The target is a DUF4911 domain-containing protein from the Oxalobacteraceae. The site of interest comprises a helix, a neighboring strand and the loop that joins them, and the binder is a nanobody.

Target sequence: MHAFFHTRSAQSQHRARPPRPRACLMQLTVDSHAVTALRALVMRTCGDAMEFMRVEACDHGARVRVWLCVSRALAVQVMEAVMRALPGAEFGRLTPLAVRGAA

Starting nanobody sequence: QLQLVETGGGLVKPGGSLRLSCVVSGFTFDVYLLAWVRQAPGKELEWVSSILNRFGRAYYEDSVKGRFTISTDNAKNTLYLQMSSLKPEDTAVYYCARSKTFRLRGGYDHWGQGTQVTVSS

Co-folded model of the target and the binder:
């Protein structure tokens, strides 16, 4: 009975927040057989906080290049998860992006 | 032109401290895993510590956690290993190395010459 009345506080957030940290474009390359595992890992780590993910086959389809647009904190979390689960992955450029987000 | 040069090894008593340096040239830190790897006499190479400078994240083998600290100075293109509470089993040749992968063991494409650390009474 009480649970229904305690879930109504999702309305009306009015806190001022500092600007979000800069997003980064993080490049990773994996063998094609690992792309499903990488995708699952990224979704577990980032969920809805990832701005976008772009995927491109390379090396005649033997490998997949992936770009993730995430906060720097999430890029670190993804990197640590990849290091544990997919240690053969290669990391490429990590490019800071100028975030032009309007509220 | 790509070089990694280690210095700072020597003889130290158990419980002592030592700082190793690795001066790098010919590349930037921004896409490489930088590591310290050691080889004790008659033993295989053992990963000690790694840093991803762009992420500011450091990783350690369990036996050195809390005693060793890896760091960088970007202005000097130098990788450091601060070693404290040294034990006889830390006796080894210490190498700095780099990799483009997340592998902590293997996958290093360039190495320094090594510097000897001897921990003895």
């Amino acid at each position: 009975m009480h649970a229904f009345f305690h879930t109504r506080s999702a309305q009306s957030q009015h806190r001022a927040r500092p600007p979000r940290p800069r997003a980064c474009l993080m490049q990773l390359t994996v063998d094609s057989h690992a792309v499903t595992a990488l995708r699952a890992l990224v979704m577990r780590t980032c969920g809805d906080a990832m701005e976008f993910m772009r995927v491109e086959a390379c090396d005649h389809g033997a490998r997949v290049r992936v770009w993730l647009c995430v906060s720097r904190a999430l890029a670190v979390q993804v990197m640590e998860a990849v290091m544990r689960a997919l240690p053969g992955a290669e990391f490429g450029r990590l490019t800071p992006l100028a975030v032009r987000g309007a509220a | 032109q790509l070089q990694l040069v280690e210095t700072g090894g020597g003889l130290v008593k158990p419980g002592g401290s030592l700082r190793l340096s690795c001066v790098v040239s010919g590349f930037t830190f921004d896409v490489y895993l930088l590591a310290w790897v050691r080889q004790a006499p008659g033993k295989e190479l053992e990963w000690v510590s790694s840093i991803l400078n762009r992420f500011g994240r450091a990783y350690y083998e369990d036996s050195v956690k809390g005693r060793f600290t890896i760091s960088t100075d970007n202005a000097k293109n130098t990788l450091y290993l601060q070693m404290s509470s040294l034990k006889p089993e830390d006796t080894a040749v210490y190498y700095c190395a780099r990799s483009k992968t997340f592998r902590l063991r293997g996958g290093y494409d360039h190495w320094g010459q090594g510097t000897q650390v001897t921990v003895s009474s």

All structures here are computed, and every statement about binding is inferred from them, not measured. Residues are numbered sequentially along each chain, without an antibody numbering scheme.

The target offers a hydrophobic surface around Val76, Met79, Met83, Phe91 and Leu94, a negative charge at Glu80, and backbone hydrogen-bonding groups at Pro87, Ala89 and Phe91. The nanobody's CDR2 loop lies mainly against the helix, while CDR3 reaches the loop and strand. Each design is made from the parent sequence, the best one so far, and is compared with it.

## Design 1: positions 59 and 104

Two mutations come together, tyrosine 59 to arginine and leucine 104 to tyrosine. Both original residues touch target Met83, and Tyr59 also hydrogen-bonds to target Glu80. According to the prediction, the variant binds worse than the parent sequence. No reliable pose emerges. Packing around Met83 may suffer, but neither mutation can be blamed alone.

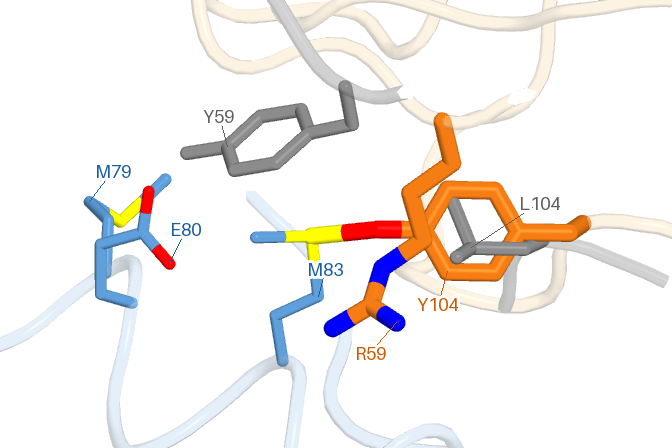
Tyrosine 59 to arginine and leucine 104 to tyrosine, with old side chains gray, new ones orange, and target Met79, Glu80 and Met83 blue. Only one of the repeated predictions is pictured each time, with dashes for its possible hydrogen bonds; the text follows the consensus of the predictions, so the two can differ.

## Design 2: position 55

The mutation is phenylalanine 55 to tyrosine, in CDR2, where the ring rests against target Ala75, Val76, Met79 and Leu94. Should the binder carry it, affinity is expected to rise, and this design becomes the parent sequence. Tyr55 keeps those contacts and adds target Met26, while binder Val31 and Thr101 pick up target Arg93 and Gly88, respectively. The broader contact may explain the gain.

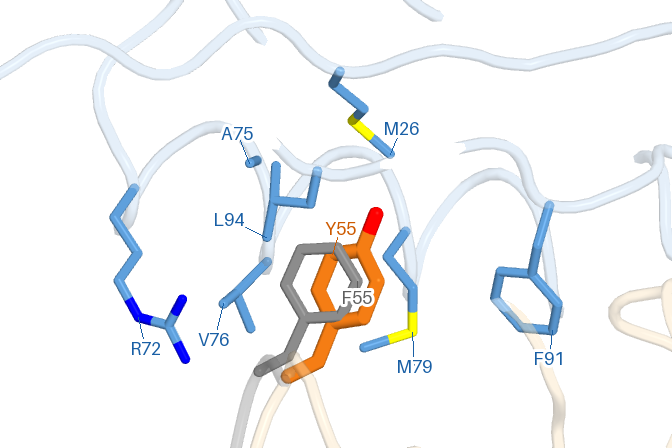
Phenylalanine 55 to tyrosine, with target Met26, Ala75, Val76, Met79 and Leu94.

## Design 3: position 52

Leucine 52 to lysine alters a CDR2 side chain that lies against target Met79 and Phe91. Introducing it sharply decreases predicted affinity. The binder has no dependable placement, probably because a charged amine is costly to bury between nonpolar residues.

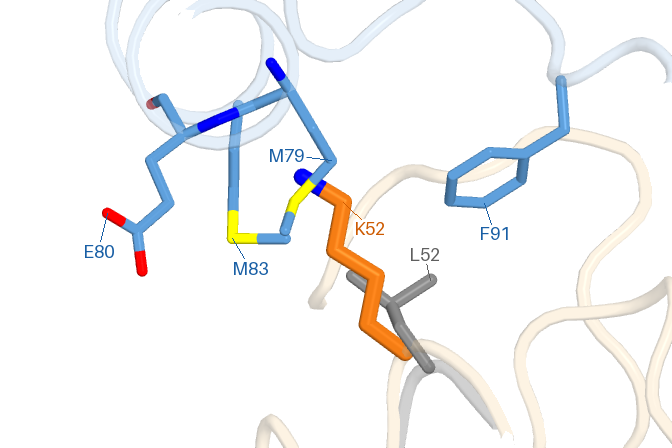
Leucine 52 to lysine, overlaid on the earlier pose, with target Met79 and Phe91.

## Design 4: position 102

Phenylalanine 102 to glycine removes a CDR3 ring. The original residue touches target Leu28, Met79, Val82, Met83, Pro87, Ala89, Glu90 and Phe91, and forms backbone hydrogen bonds with Pro87 and Ala89. The variant is predicted to bind far worse than the parent sequence, and its pose is uncertain. Glycine offers no side chain for packing, and its flexibility may loosen the backbone that makes those bonds.

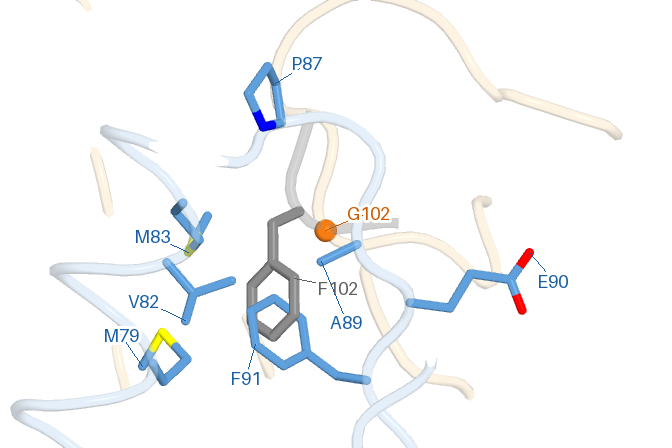
Phenylalanine 102 to glycine, with target Met83, Pro87, Ala89 and Phe91.

## Design 5: position 102

Phenylalanine 102 to tyrosine adds a hydroxyl to the same ring, between the target's helix and strand. With this mutation, affinity is expected to fall steeply. No convincing complex results; the largely nonpolar pocket may lack both room and a hydrogen-bonding partner for the hydroxyl.

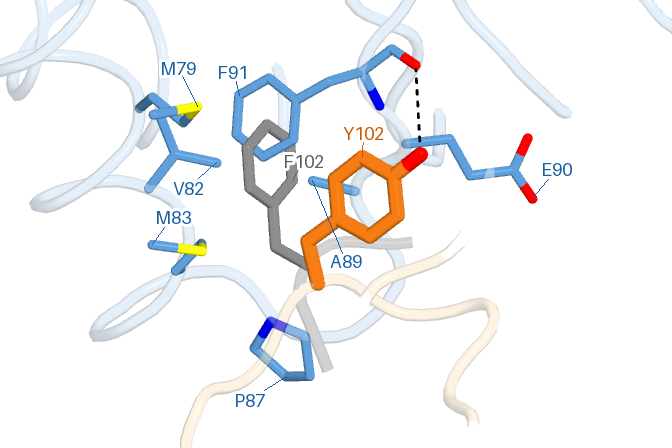
Phenylalanine 102 to tyrosine, with target Met79, Val82, Met83 and Phe91.

## Design 6: position 101

Threonine 101 to lysine changes a CDR3 residue that touches target Gly88. Introducing it decreases predicted affinity and leaves the pose unresolved. A long, charged side chain may fit poorly beside the target loop, although the original contact does little to explain the loss.

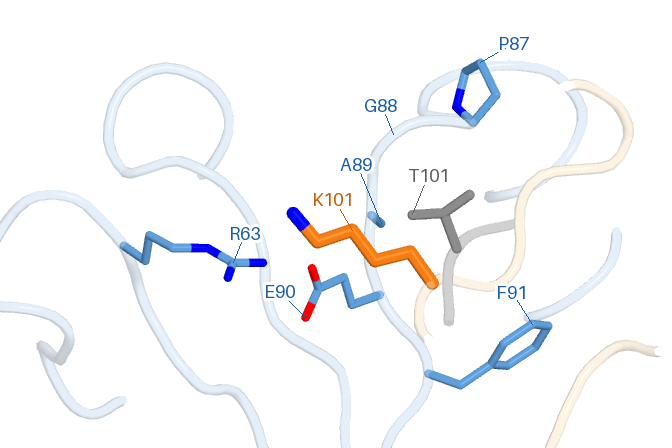
Threonine 101 to lysine, overlaid on the earlier pose, with target Arg63, Gly88 and Glu90.

## Design 7: position 103

Arginine 103 to phenylalanine replaces a CDR3 residue that leans on target Pro87 and shares a backbone hydrogen bond with it. According to the prediction, this variant binds far worse, with no trustworthy pose. Phenylalanine could make the same backbone bond, so the cause may be the lost charge or a bulky ring that disturbs CDR3.

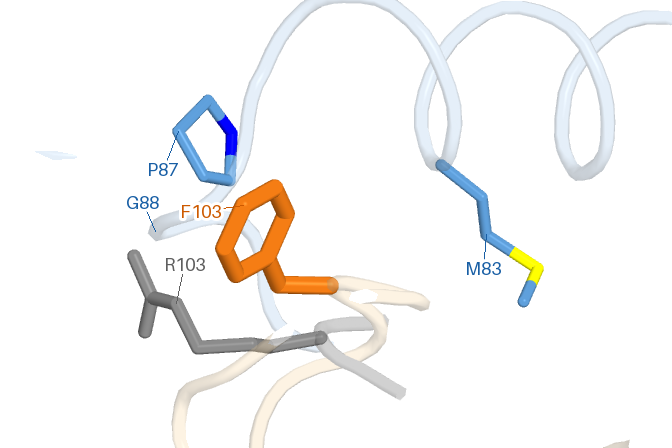
Arginine 103 to phenylalanine, with target Met83, Pro87 and Gly88.

## Design 8: positions 53 and 102

This design combines asparagine 53 to threonine with phenylalanine 102 to alanine. Asn53, in CDR2, has no persistent target contact, whereas Phe102 occupies the pocket between helix and strand. Should the binder carry both, predicted affinity rises, and the pair enters the parent sequence.

Thr53 likewise makes no lasting contact. Ala102 touches only target Met83, Pro87 and Phe91 but keeps both backbone hydrogen bonds. Elsewhere, binder Val31 shifts from target Arg93 to Phe91, binder Leu33 from target Phe91 to Met83, and binder Tyr55 from target Met26 to Arg72. Alanine may restrain the backbone better than glycine while letting the interface settle differently, though its effect cannot be separated from that of Thr53.

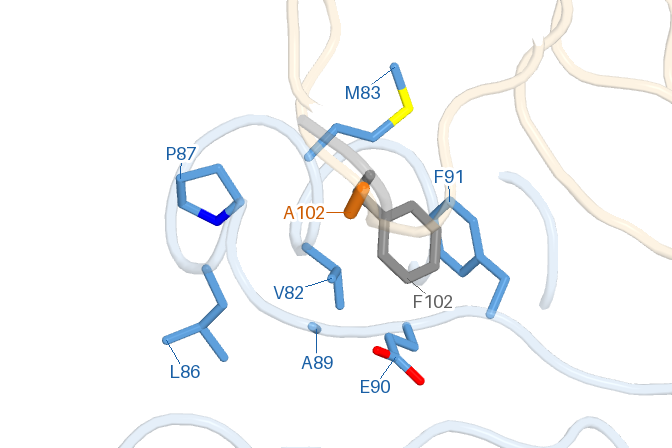
Phenylalanine 102 to alanine, with target Met83, Pro87, Ala89 and Phe91.

## Design 9: position 55

Tyrosine 55 to phenylalanine removes the hydroxyl from a ring now touching target Arg72, Val76, Met79 and Leu94. Introducing it increases predicted affinity, and the mutation is carried forward. Phe55 holds those contacts and adds target Ala75. The contrast with design 2 suggests that context matters: once the contact with target Met26 is gone, the hydroxyl may no longer be useful.

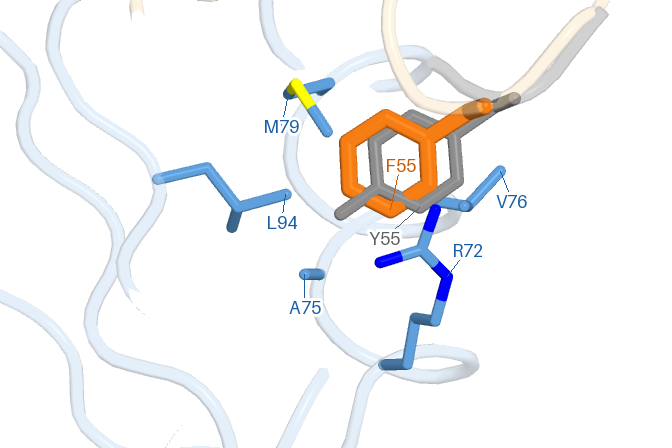
Tyrosine 55 to phenylalanine, with target Arg72, Ala75, Val76, Met79 and Leu94.

## Design 10: position 29

Phenylalanine 29 to aspartate changes a CDR1 residue whose backbone hydrogen-bonds to that of target Leu94. The variant is predicted to bind about as well as the parent sequence, which is retained. Asp29 only grazes target Arg93 and Leu94, suggesting that the original bond contributes little.

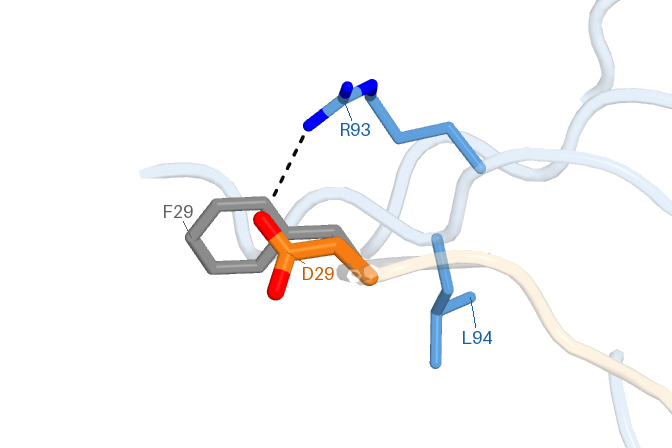
Phenylalanine 29 to aspartate, with target Arg93 and Leu94.

## Design 11: position 29

Phenylalanine 29 to tyrosine keeps an aromatic ring on the residue bonded to target Leu94. With this mutation, affinity is expected to hold roughly steady, so the parent sequence stands. Tyr29 rests against target Arg93 instead, apparently an even exchange at the edge of the site.

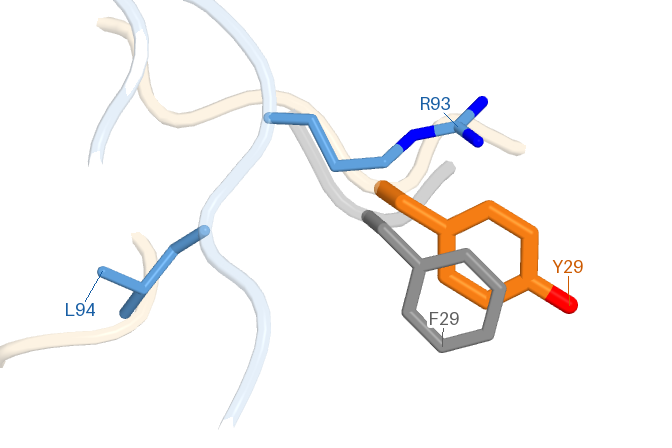
Phenylalanine 29 to tyrosine, with target Arg93 and Leu94.

## Design 12: position 101

Threonine 101 to methionine lengthens a residue that now only brushes the target from Pro87 to Phe91. Introducing it leaves predicted affinity essentially unchanged, and it is not kept. Met101 meets target Gly88, while binder Leu33 and Ala102 gain packing against target Phe91 and Ala89, respectively. However, binder Ala102 and Arg103 lose their backbone bonds to target Pro87, so gains and losses may cancel.

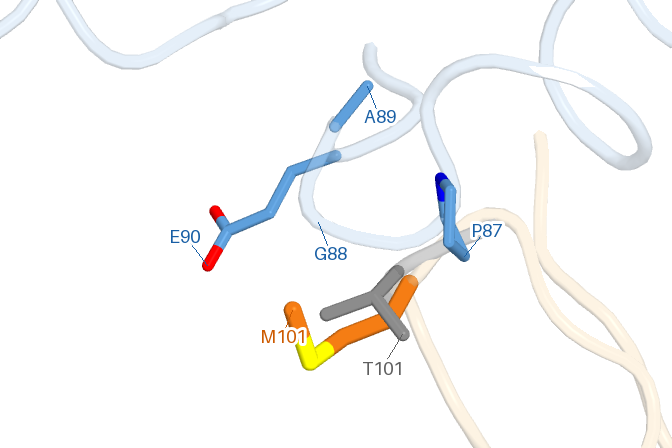
Threonine 101 to methionine, with target Pro87, Gly88, Ala89 and Glu90.

## Design 13: positions 57 and 100

Arginine 57 to histidine is paired with lysine 100 to phenylalanine. Arg57, in CDR2, touches target Val76 and forms a salt bridge with Glu80; Lys100, in CDR3, bonds backbone to backbone with target Phe91. According to the prediction, the variant binds worse. His57 still touches target Val76 and Phe100 meets target Glu90, but the salt bridge and backbone bond are gone. Either loss could be responsible.

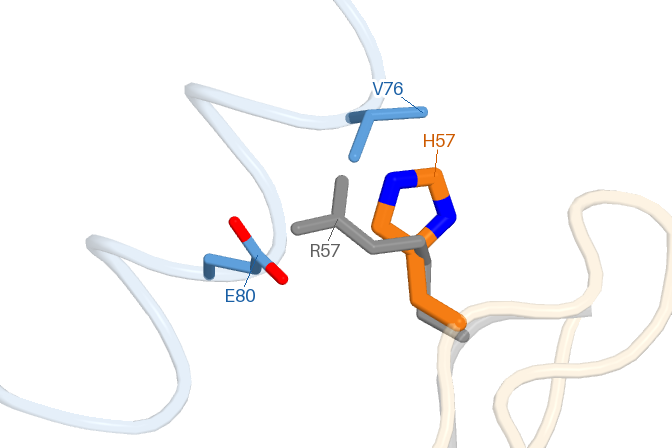
Arginine 57 to histidine, with target Val76 and Glu80.

## Design 14: positions 57 and 102

Here arginine 57 to phenylalanine accompanies alanine 102 to tyrosine. Arg57 pairs with target Glu80, and Ala102 nestles against target Val82, Met83, Pro87 and Phe91. Should the binder carry both mutations, its computed affinity falls greatly. No pose is well supported. Losing the salt bridge and crowding the pocket are both plausible causes, the latter consistent with design 5.

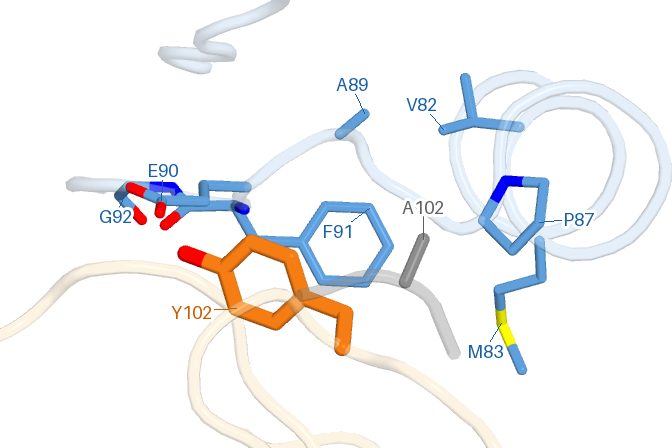
Alanine 102 to tyrosine, overlaid on the earlier pose, with target Val82, Met83, Pro87 and Phe91.

## Design 15: position 55

Phenylalanine 55 to methionine puts a flexible chain in place of the ring touching target Arg72, Ala75, Val76, Met79 and Leu94. Introducing it leaves modelled affinity about the same, and Phe55 stays. Met55 retains all these contacts except Ala75, suggesting that hydrophobic bulk matters more here than aromaticity.

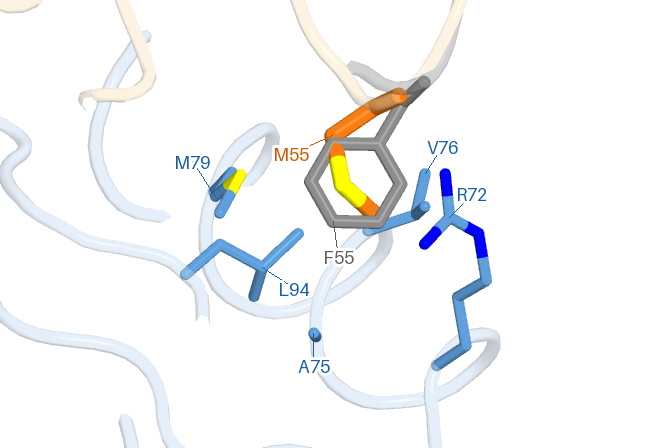
Phenylalanine 55 to methionine, with target Arg72, Ala75, Val76, Met79 and Leu94.

## Design 16: positions 57 and 101

The mutations are arginine 57 to tyrosine, at the salt bridge to target Glu80, and threonine 101 to proline, where the binder skims the target's loop and strand. The variant is predicted to bind far worse and cannot be placed reliably. Tyrosine lacks the positive charge, and proline may distort the hydrogen-bonded CDR3 backbone, but their separate effects are unknown.

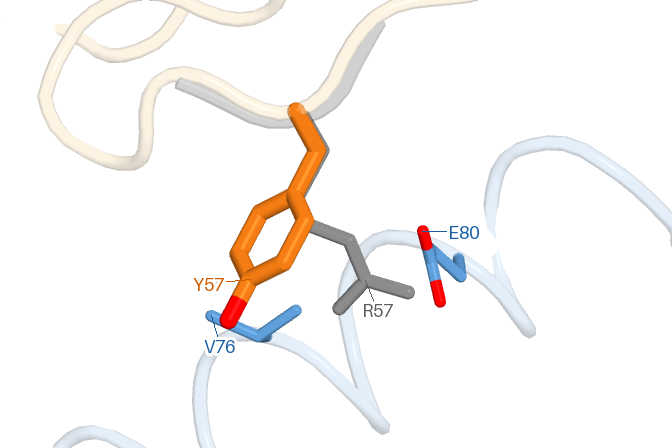
Arginine 57 to tyrosine, overlaid on the earlier pose, with target Val76 and Glu80.

## Design 17: position 32

Tyrosine 32 to serine shrinks a CDR1 residue in marginal contact with target Phe91. With this mutation, affinity is expected to rise, and the design becomes the parent sequence. Ser32 is just as marginal, but neighboring Leu33 regains contact with target Phe91. The benefit may therefore be indirect, with the smaller residue letting CDR1 sit more snugly.

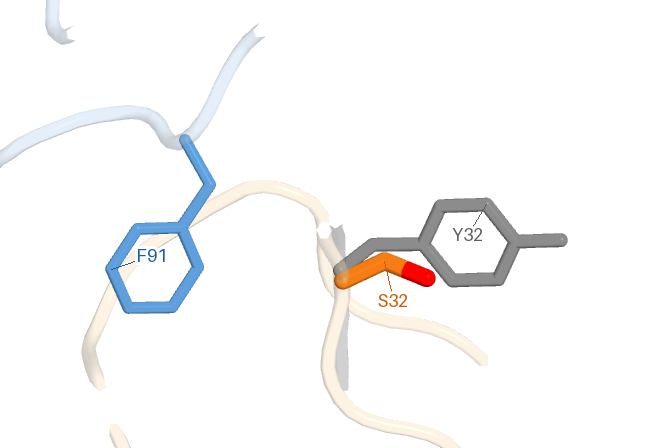
Tyrosine 32 to serine, with target Phe91.

## Design 18: position 29

Phenylalanine 29 to tyrosine is now made in a background where Phe29 lies against target Arg93. Introducing it leaves predicted affinity about level, and the parent sequence is retained. Tyr29 makes only glancing contact with target Leu94, so the Arg93 contact appears dispensable.

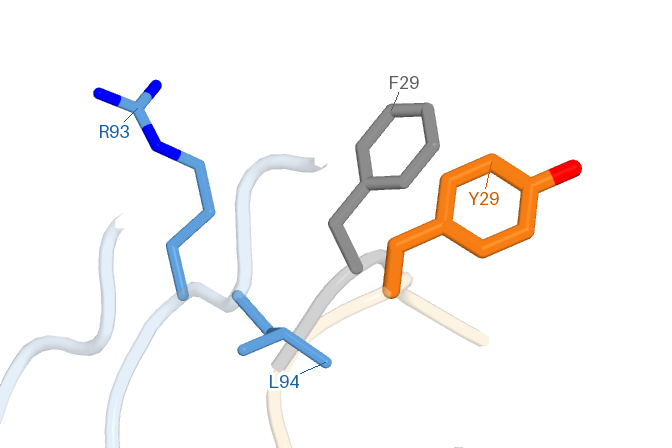
Phenylalanine 29 to tyrosine, with target Arg93 and Leu94.

## Design 19: positions 29 and 54

Phenylalanine 29 to tyrosine is combined with arginine 54 to glycine. Phe29 touches target Arg93. Arg54, in CDR2, lies against target Leu94, hydrogen-bonds to that residue's backbone, and uses its own backbone to bond to target Arg72. According to the prediction, the variant binds much like the parent sequence, and neither mutation is kept. Tyr29 touches target Arg93, while Gly54 loses target Leu94 but preserves the bond to Arg72. The side chain at position 54 thus seems to add little.

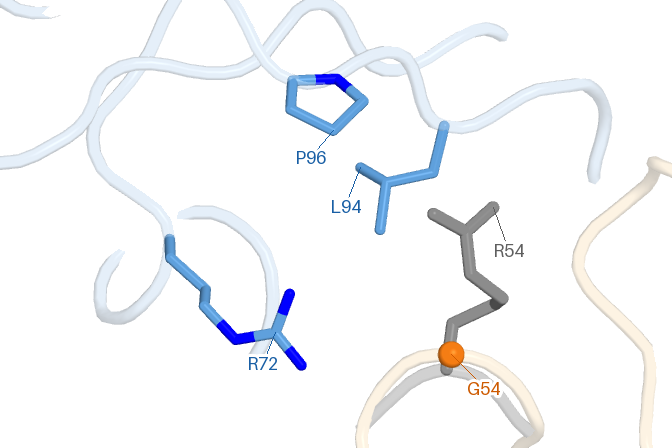
Arginine 54 to glycine, with target Arg72, Leu94 and Pro96.

## What the target asks of a binder

Design 17 is the best overall and is predicted to bind far better than the starting nanobody, with a confidently modelled interface. It differs by tyrosine 32 to serine, asparagine 53 to threonine and phenylalanine 102 to alanine.

Its sequence is: QLQLVETGGGLVKPGGSLRLSCVVSGFTFDVSLLAWVRQAPGKELEWVSSILTRFGRAYYEDSVKGRFTISTDNAKNTLYLQMSSLKPEDTAVYYCARSKTARLRGGYDHWGQGTQVTVSS

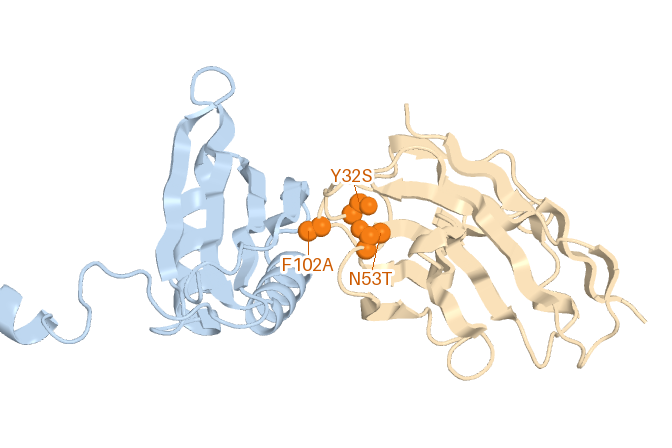
The whole final complex, with the target pale blue, the binder pale orange, and side chains that differ from the start as orange spheres.

The predictions favor hydrophobic cover for target Val76, Met79, Met83, Phe91 and Leu94, supplied by binder Val31, Leu33, Leu52, Phe55 and Leu104. Methionine also serves at position 55, while the value of tyrosine there depends on context. Beside this patch, they favor keeping binder Arg57 and Tyr59 as polar partners for target Glu80, although both are varied only alongside other mutations.

In CDR3, the favored arrangement has backbone hydrogen bonds from positions 100, 102 and 103 to the target's loop and strand. Alanine at 102, accompanied by threonine at 53, suits it. In CDR1, serine is preferred to tyrosine at 32. Positions 29 and 54 tolerate the substitutions tried.

The predictions argue against lysine at 52 or 101, glycine or tyrosine at 102, and phenylalanine at 103. Proline at 101 is also suspect, though it is never tested alone.